Student: Which surface of the ribosome assembly protein YhbY, from Gammaproteobacteria, does this nanobody cover?
Target: MSLTAAQKKTLRSVGHILNPVVRIGDKGLTEGVMGELERALTDHELIKISIAGAERDERAEIIQHLLKQSGAELVQSIGKTALLYRHNPKADPRLSNVARYTQ
Starting nanobody: QVQLVESGGGLVQAGGSLRLSCAASGYDTDDYIIGWFRQAPGKEREGVAAMGVLEGSTLYADSVKGRFTISRDKGKNTVYLQMDSLKPEDTATYYCAAVKDTDGIDNEEHWGQGTQVTVSS

Modelled complex:
């Protein structure tokens, strides 16, 4: 089920203070990057990523592809960063950025 | 044009207090998520506190929770960071930044120029 508008508003506030934890460089969505993304989403549920070296249109395409592959939702895109969310019902509350900041 | 100006930094002894100000122009702070960030030399910039558009929607990094308080004066279009019980590890250049509270793509962040906070032991 997709995030509600109210849920997105909360997540955008949390996301504003997060640092990027996955960097997508000139090589794009490599197996290594996708592995890092999977681990970060599993652990933290809400993450910020950075997309270096890509133009606006190319960044949009990269984002669409990673959402499709990971099953994450896009909460917000800010410049060269994107805020991604994927629920994990088994997430450790001490690692989840949702649990840590919304409790 | 959105502009942010920080002020209120300085030198303070450990255990002391400072209040930083982020004066905004070119927009109403009610429409923006406002955050405070800090960066010590040689370290990555890190988020410290944020205020969303809804009343009571304040957030804090674990390292400052209970010591720092973010607040807003709508009449002056200014966001504050009250920093109490300061520690030497709080020493950094402090920045405020704003992003419009929307789920749009390619949103723009607006940053101030920074104000230095130095906490001596």
């Amino acid at each position: 089920m997709s995030l509600t508008a109210a849920q997105k508003k909360t997540l955008r506030s949390v996301g504003h203070i997060l640092n990027p934890v996955v960097r997508i460089g000139d090589k794009g969505l490599t197996e290594g990057v996708m592995g890092e993304l999977e681990r970060a989403l599993t652990d933290h549920e809400l993450i910020k990523i950075s997309i270096a070296g890509a133009e606006r249109d190319e960044r949009a395409e990269i984002i669409q592809h990673l959402l499709k592959q990971s099953g994450a939702e896009l909460v917000q895109s800010i410049g060269k960063t994107a805020l991604l969310y994927r629920h994990n019902p088994k997430a450790d509350p001490r690692l989840s950025n949702v649990a840590r900041y919304t409790q | 044009q959105v502009q942010l100006v920080e002020s209120g930094g300085g030198l303070v002894q450990a255990g002391g207090s400072l209040r930083l100000s982020c004066a905004a122009s070119g927009y109403d702070t009610d429409d923006y998520i406002i955050g405070w960030f800090r960066q010590a030399p040689g370290k990555e910039r890190e988020g410290v506190a944020a205020m969303g558009v809804l009343e009571g929607s304040t957030l804090y990094a674990d390292s400052v929770k209970g010591r720092f308080t973010i607040s807003r004066d709508k009449g002056k279009n200014t966001v504050y960071l009250q920093m109490d019980s300061l520690k030497p590890e709080d020493t950094a250049t402090y920045y405020c930044a704003a992003v419009k509270d929307t789920d749009g793509i390619d949103n723009e962040e607006h940053w101030g120029q920074g104000t230095q906070v130095t906490v001596s032991s």

Tutor: It covers a helical stretch from the target's K9 to I17, the strand around Q76, S77 and I78, and nearby R56 and R100. Numbering is sequential along each chain, not an antibody scheme. Every structure and outcome here is predicted, with no binding measured.

Student: Take the best design so far as our template. Is binding preserved, improved or reduced by these nanobody edits: G to L at position 52, D to L at 101 and N to D at 107?

Tutor: Improved, by prediction, so this becomes the template. In CDR2, L52 packs against the target's K9 and S13, where glycine only grazed S13. In CDR3, L101 trades salt bridges with K9 and R12 for packing, while the binder's D31 and E55 now pair with K9. D107 keeps a backbone bond to S77, loses G79 and I78, and hydrogen-bonds to Q76. No single edit can take the credit.

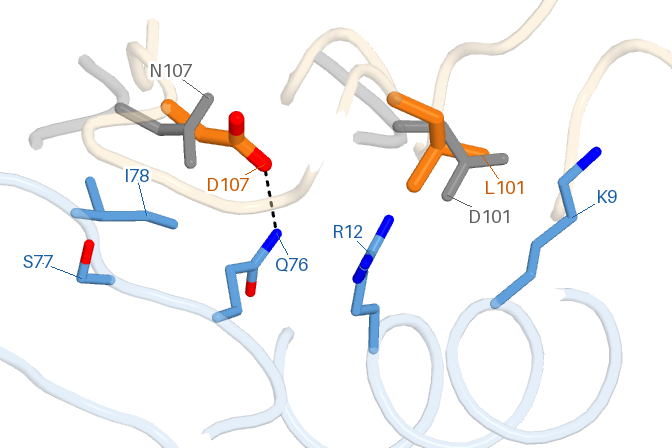
Edits at 101 and 107 near K9, R12 and Q76 to I78, with old side chains gray, new ones orange and target residues blue. These views use one predicted model apiece and draw its polar contacts as dashes; the text follows the consensus of the predictions, so the two can differ.

Student: How does I to Y at position 105 compare with the template?

Tutor: It is predicted to bind much more weakly. Either CDR3 side chain merely brushes the target's L74 and S77, so contacts don't explain the drop.

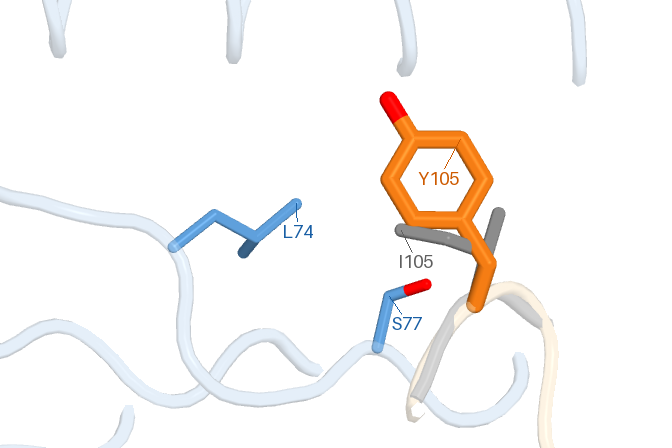
I to Y at 105, beside L74 and S77.

Student: Is binding worse or better with I to M at position 34, G to D at 104 and I to Y at 105?

Tutor: Far worse, with no reliable pose predicted. In the template, I34 grazes the target's H16 and G104 bonds to the S77 backbone. Y105 is already costly alone, so the other edits can't be judged here.

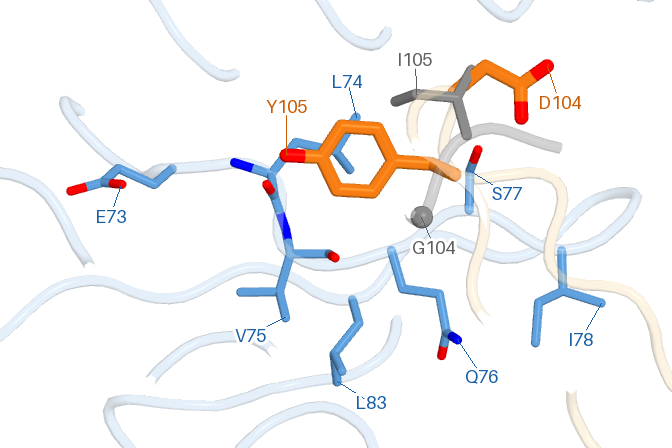
Edits at 104 and 105 near E73 to I78, with the variant overlaid on the template's pose.

Student: Does G to N at position 104 preserve, improve or reduce binding?

Tutor: It sharply reduces predicted binding. The backbone bond to the target's S77 disappears, as does the neighboring D103's bond to R12. Glycine may allow a CDR3 bend that other residues resist.

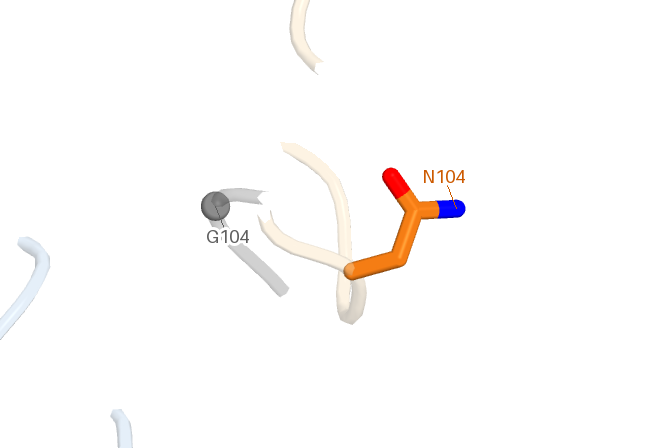
G to N at 104, with the template overlaid on the new pose.

Student: How does I to M at position 34 compare by itself?

Tutor: It is modelled as binding far more weakly. Both residues make only glancing contact with the target's H16. This position usually faces a nanobody's core, so methionine may disturb the support beneath CDR1.

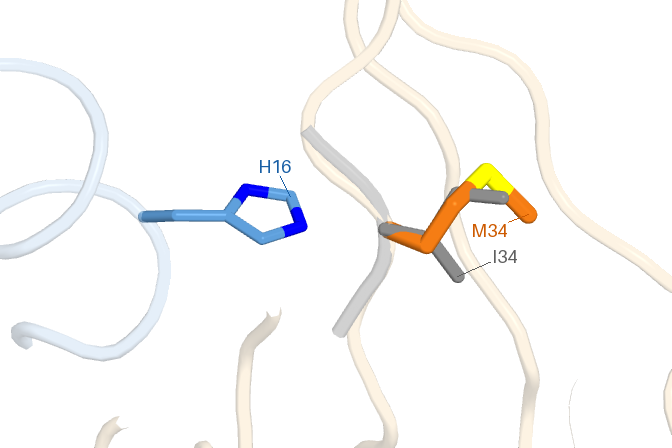
I to M at 34, near H16.

Student: Worse or better with I to L at position 33, V to L at 99 and E to F at 109?

Tutor: Much worse; the prediction settles on no dependable pose. In the template, I33 lies against the target's R12, S13 and H16, V99 rests on I78, and E109 skims H16 and I78. Which change matters is unclear.

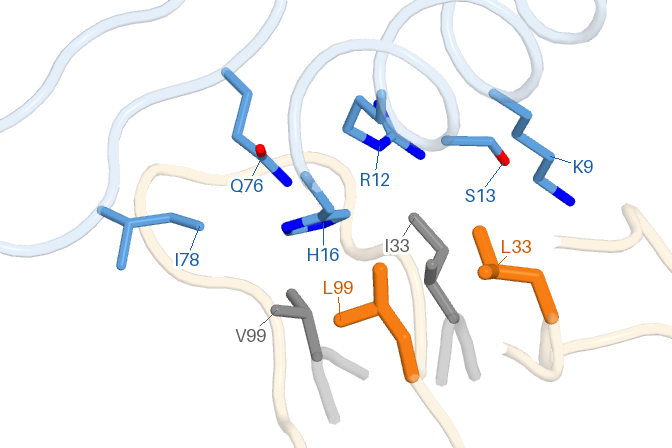
Edits at 33 and 99, near R12, S13, H16 and I78.

Student: What happens to binding with D to N at position 107?

Tutor: Predicted binding is greatly reduced, and the pose becomes uncertain. D107 bonds to the target's Q76 and S77. Asparagine is nearly the same shape and bonds to S77 in the starting design, so its effect may depend on its surroundings.

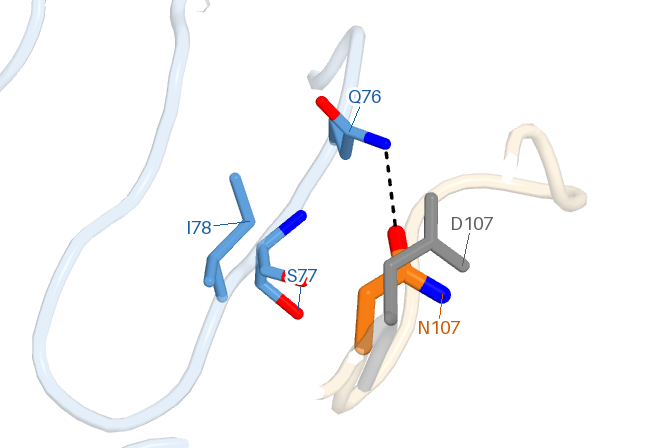
D to N at 107, beside Q76, S77 and I78.

Student: Compare the template with I to V at position 33, G to N at 35 and L to I at 101.

Tutor: The variant is expected to bind much more weakly. V33 keeps the target's H16 but loses R12 and S13. N35 packs against H16 in place of glycine's backbone bond, and I101 keeps R12 but loses K9. The hold on the helix seems thinner, though the edits aren't separated.

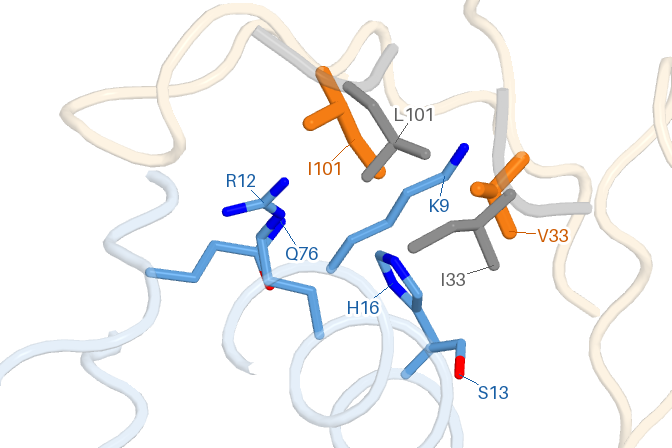
Edits at 33 and 101, near K9, R12, S13 and H16.

Student: Is G to Q at position 104 worse or better?

Tutor: Far worse, as computed. Like asparagine, glutamine finds no lasting contact, and now the binder's D106 also loses its bonds to the target's S77. That again suggests the loop's shape relies on glycine.

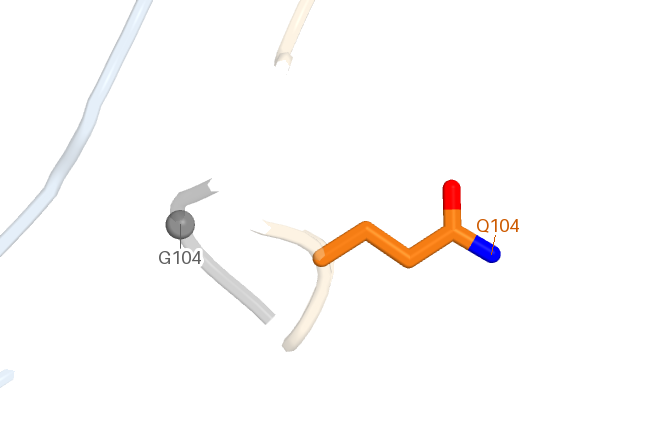
G to Q at 104, with the template overlaid on the new pose.

Student: Is binding preserved, improved or reduced by D to G at position 107?

Tutor: Roughly preserved in the prediction, and the template stays. Glycine loses the hydrogen bond to the target's Q76 but keeps the backbone bond to S77. Neither the charge nor the Q76 bond appears essential, which leaves asparagine's poor showing unexplained.

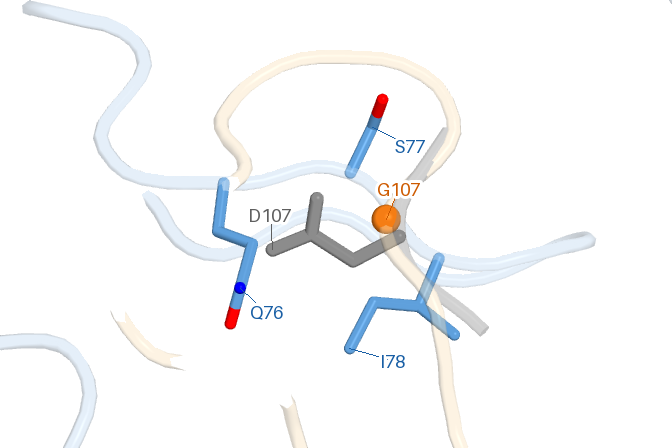
D to G at 107, beside Q76, S77 and I78.

Student: How does a variant with D to Y at position 31, G to L at 35 and D to F at 107 bind?

Tutor: Much more weakly, by prediction, with no trustworthy pose. Bulky residues replace ones that engage the target's K9, H16 and strand, respectively. Crowding or the lost salt bridge to K9 could be responsible.

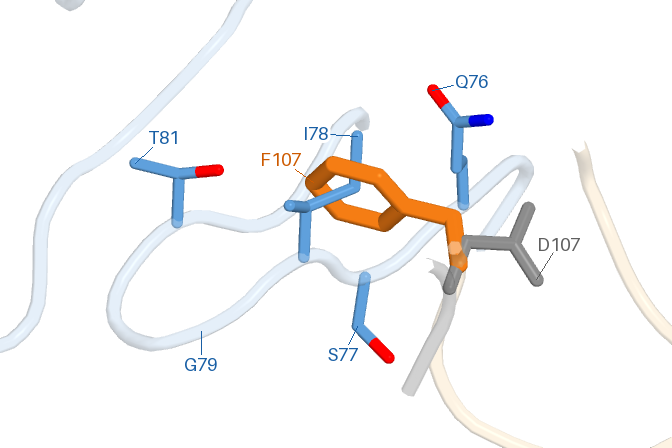
D to F at 107 near Q76 to G79, with the variant overlaid on the template's pose.

Student: Worse or better with K to F at position 100 of the nanobody?

Tutor: Better, as modelled, and it becomes the template. Neither residue keeps a stable contact with the target, and the binder's T102 and D103 lose bonds to R12, so contacts don't explain the gain. Perhaps phenylalanine steadies CDR3, or shedding a positive charge suits this basic surface.

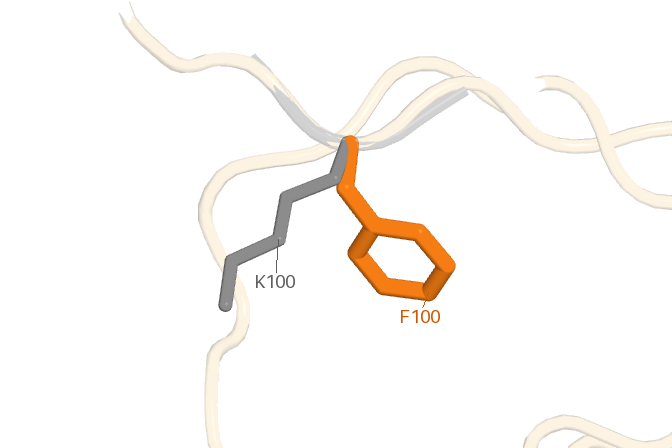
K to F at 100 on the binder.

Student: What does T to S at position 29 do to binding?

Tutor: Predicted binding is essentially preserved, so we keep T29. Neither CDR1 residue engages the target consistently, which probably makes the lost methyl group unimportant.

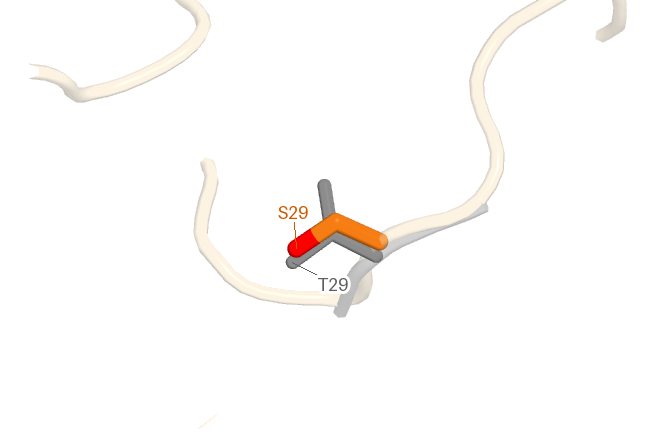
T to S at 29 on the binder.

Student: Compare the template with E to Y at position 55, A to T at 97 and E to K at 109.

Tutor: The variant is predicted to bind far more weakly. Y55 gives up the salt bridge to the target's K9 and only brushes A6. T97 loses the backbone bond to H16, as does the binder's G35, while K109 still rests on I78. Lost bonds and lost negative charge are both plausible causes.

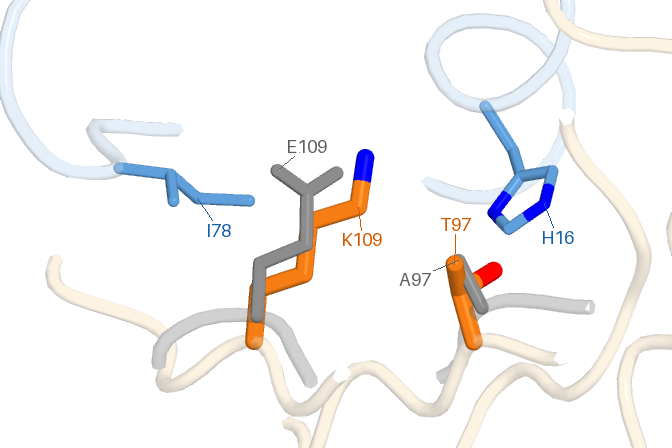
Edits at 97 and 109, near H16 and I78.

Student: Is I to F at position 33 worse or better?

Tutor: Much worse in the model. Phenylalanine still contacts the target's R12, S13 and H16, but the binder's A97 loses its bond to H16 and framework R45 its bond to N19. The larger ring may nudge the binder out of place.

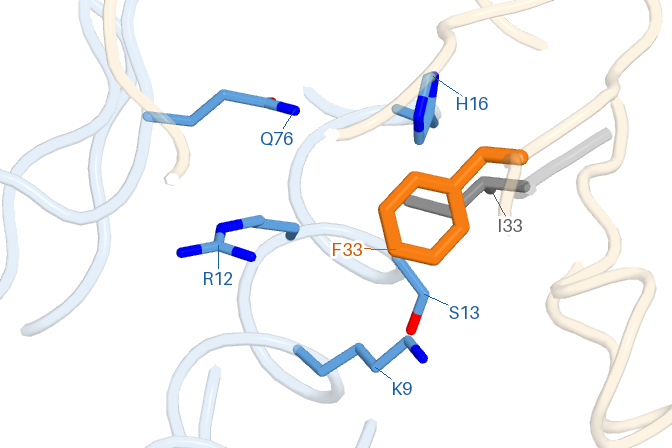
I to F at 33, against R12, S13 and H16.

Student: And binding after restoring starting residues: L to G at position 52, L to D at 101 and D to N at 107?

Tutor: Strongly reduced, by prediction. D101 regains salt bridges to the target's K9 and R12, and N107 regains G79 and I78. However, G52 scarcely reaches S13, and the binder's D31 and E55 release K9. Surrounding K9 with leucines and acids appears preferable, though N107 alone is also costly on the previous template.

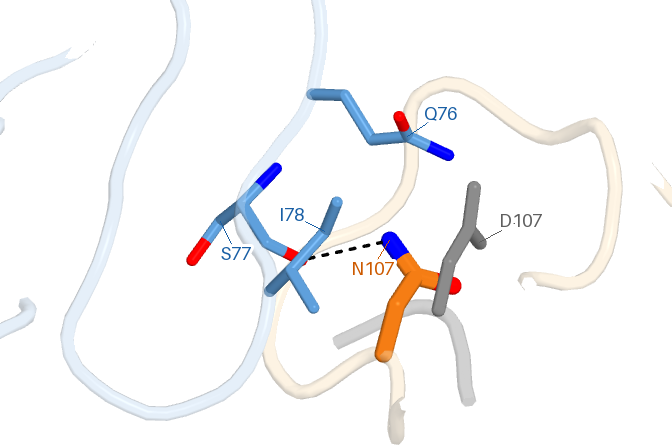
D to N at 107, beside Q76, S77 and I78.

Student: How does I to E at position 33, with A to S at 98 and L to F at 101, compare?

Tutor: It is expected to bind much more weakly. E33 hydrogen-bonds to the target's H16 but leaves R12, S98 loses a faint touch on H16, and F101 packs against R12 as well as K9. The binder's A97 again loses its H16 bond. Burying a charge at 33 may contribute.

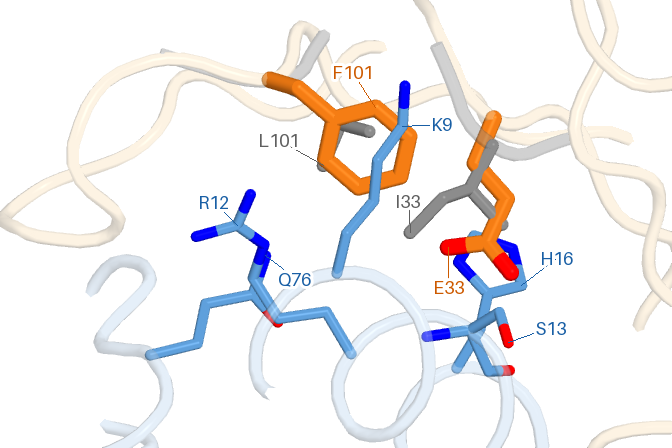
Edits at 33 and 101, near K9, R12, S13 and H16.

Student: Worse or better with D to Q at position 31, L to W at 101 and G to Y at 104?

Tutor: Far worse, as predicted. Q31 loses the salt bridge to the target's K9, while W101 and Y104 both add packing against R12. Y104 even keeps the S77 backbone bond, so that bond and extra packing don't guarantee a good outcome.

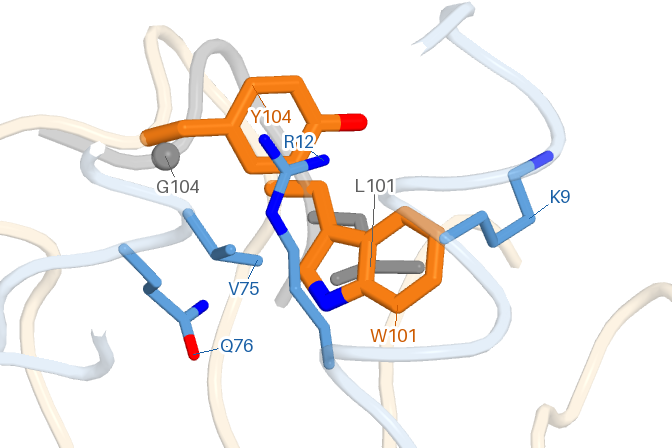
Edits at 101 and 104, near K9, R12, V75 and Q76.

Student: Which design is best overall?

Tutor: The one carrying L52, F100, L101 and D107, predicted to bind far better than the start, with a confidently modelled interface.
Final nanobody: QVQLVESGGGLVQAGGSLRLSCAASGYDTDDYIIGWFRQAPGKEREGVAAMLVLEGSTLYADSVKGRFTISRDKGKNTVYLQMDSLKPEDTATYYCAAVFLTDGIDDEEHWGQGTQVTVSS

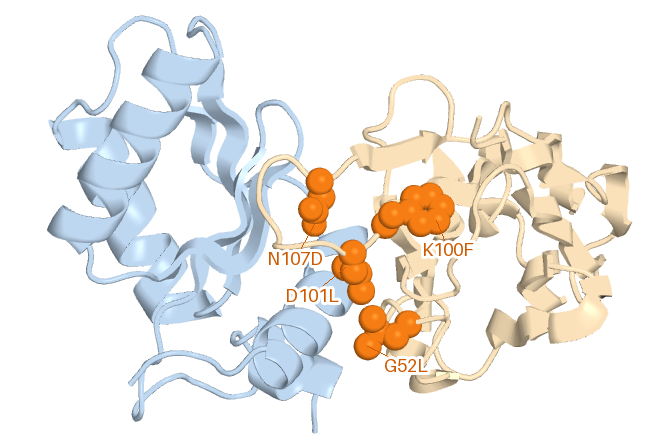
The final complex, with the target pale blue, the binder pale orange and side chains that differ from the start as orange spheres.

Student: So what does this target want from a binder?

Tutor: The predictions favor leucines at binder positions 52 and 101 against the target's K9, with acidic D31 and E55 balancing its charge, although these are only tested in combinations. Along the helix, they favor medium-sized, nonpolar I33, with small G35 and A97 making backbone bonds to H16.

At the target's strand, the favored design bonds to S77 through the backbones of G104, D106 and D107, with glycine also tolerated at 107. V99 rests on I78, and D106 and D62 pair with the target's R56 and R100. With little or no target contact, I34, F100 and I105 are still preferred over the alternatives tried.

The predictions argue against replacing G104, and against phenylalanine at 33, methionine at 34, tyrosine at 105 and asparagine at 107 in this setting.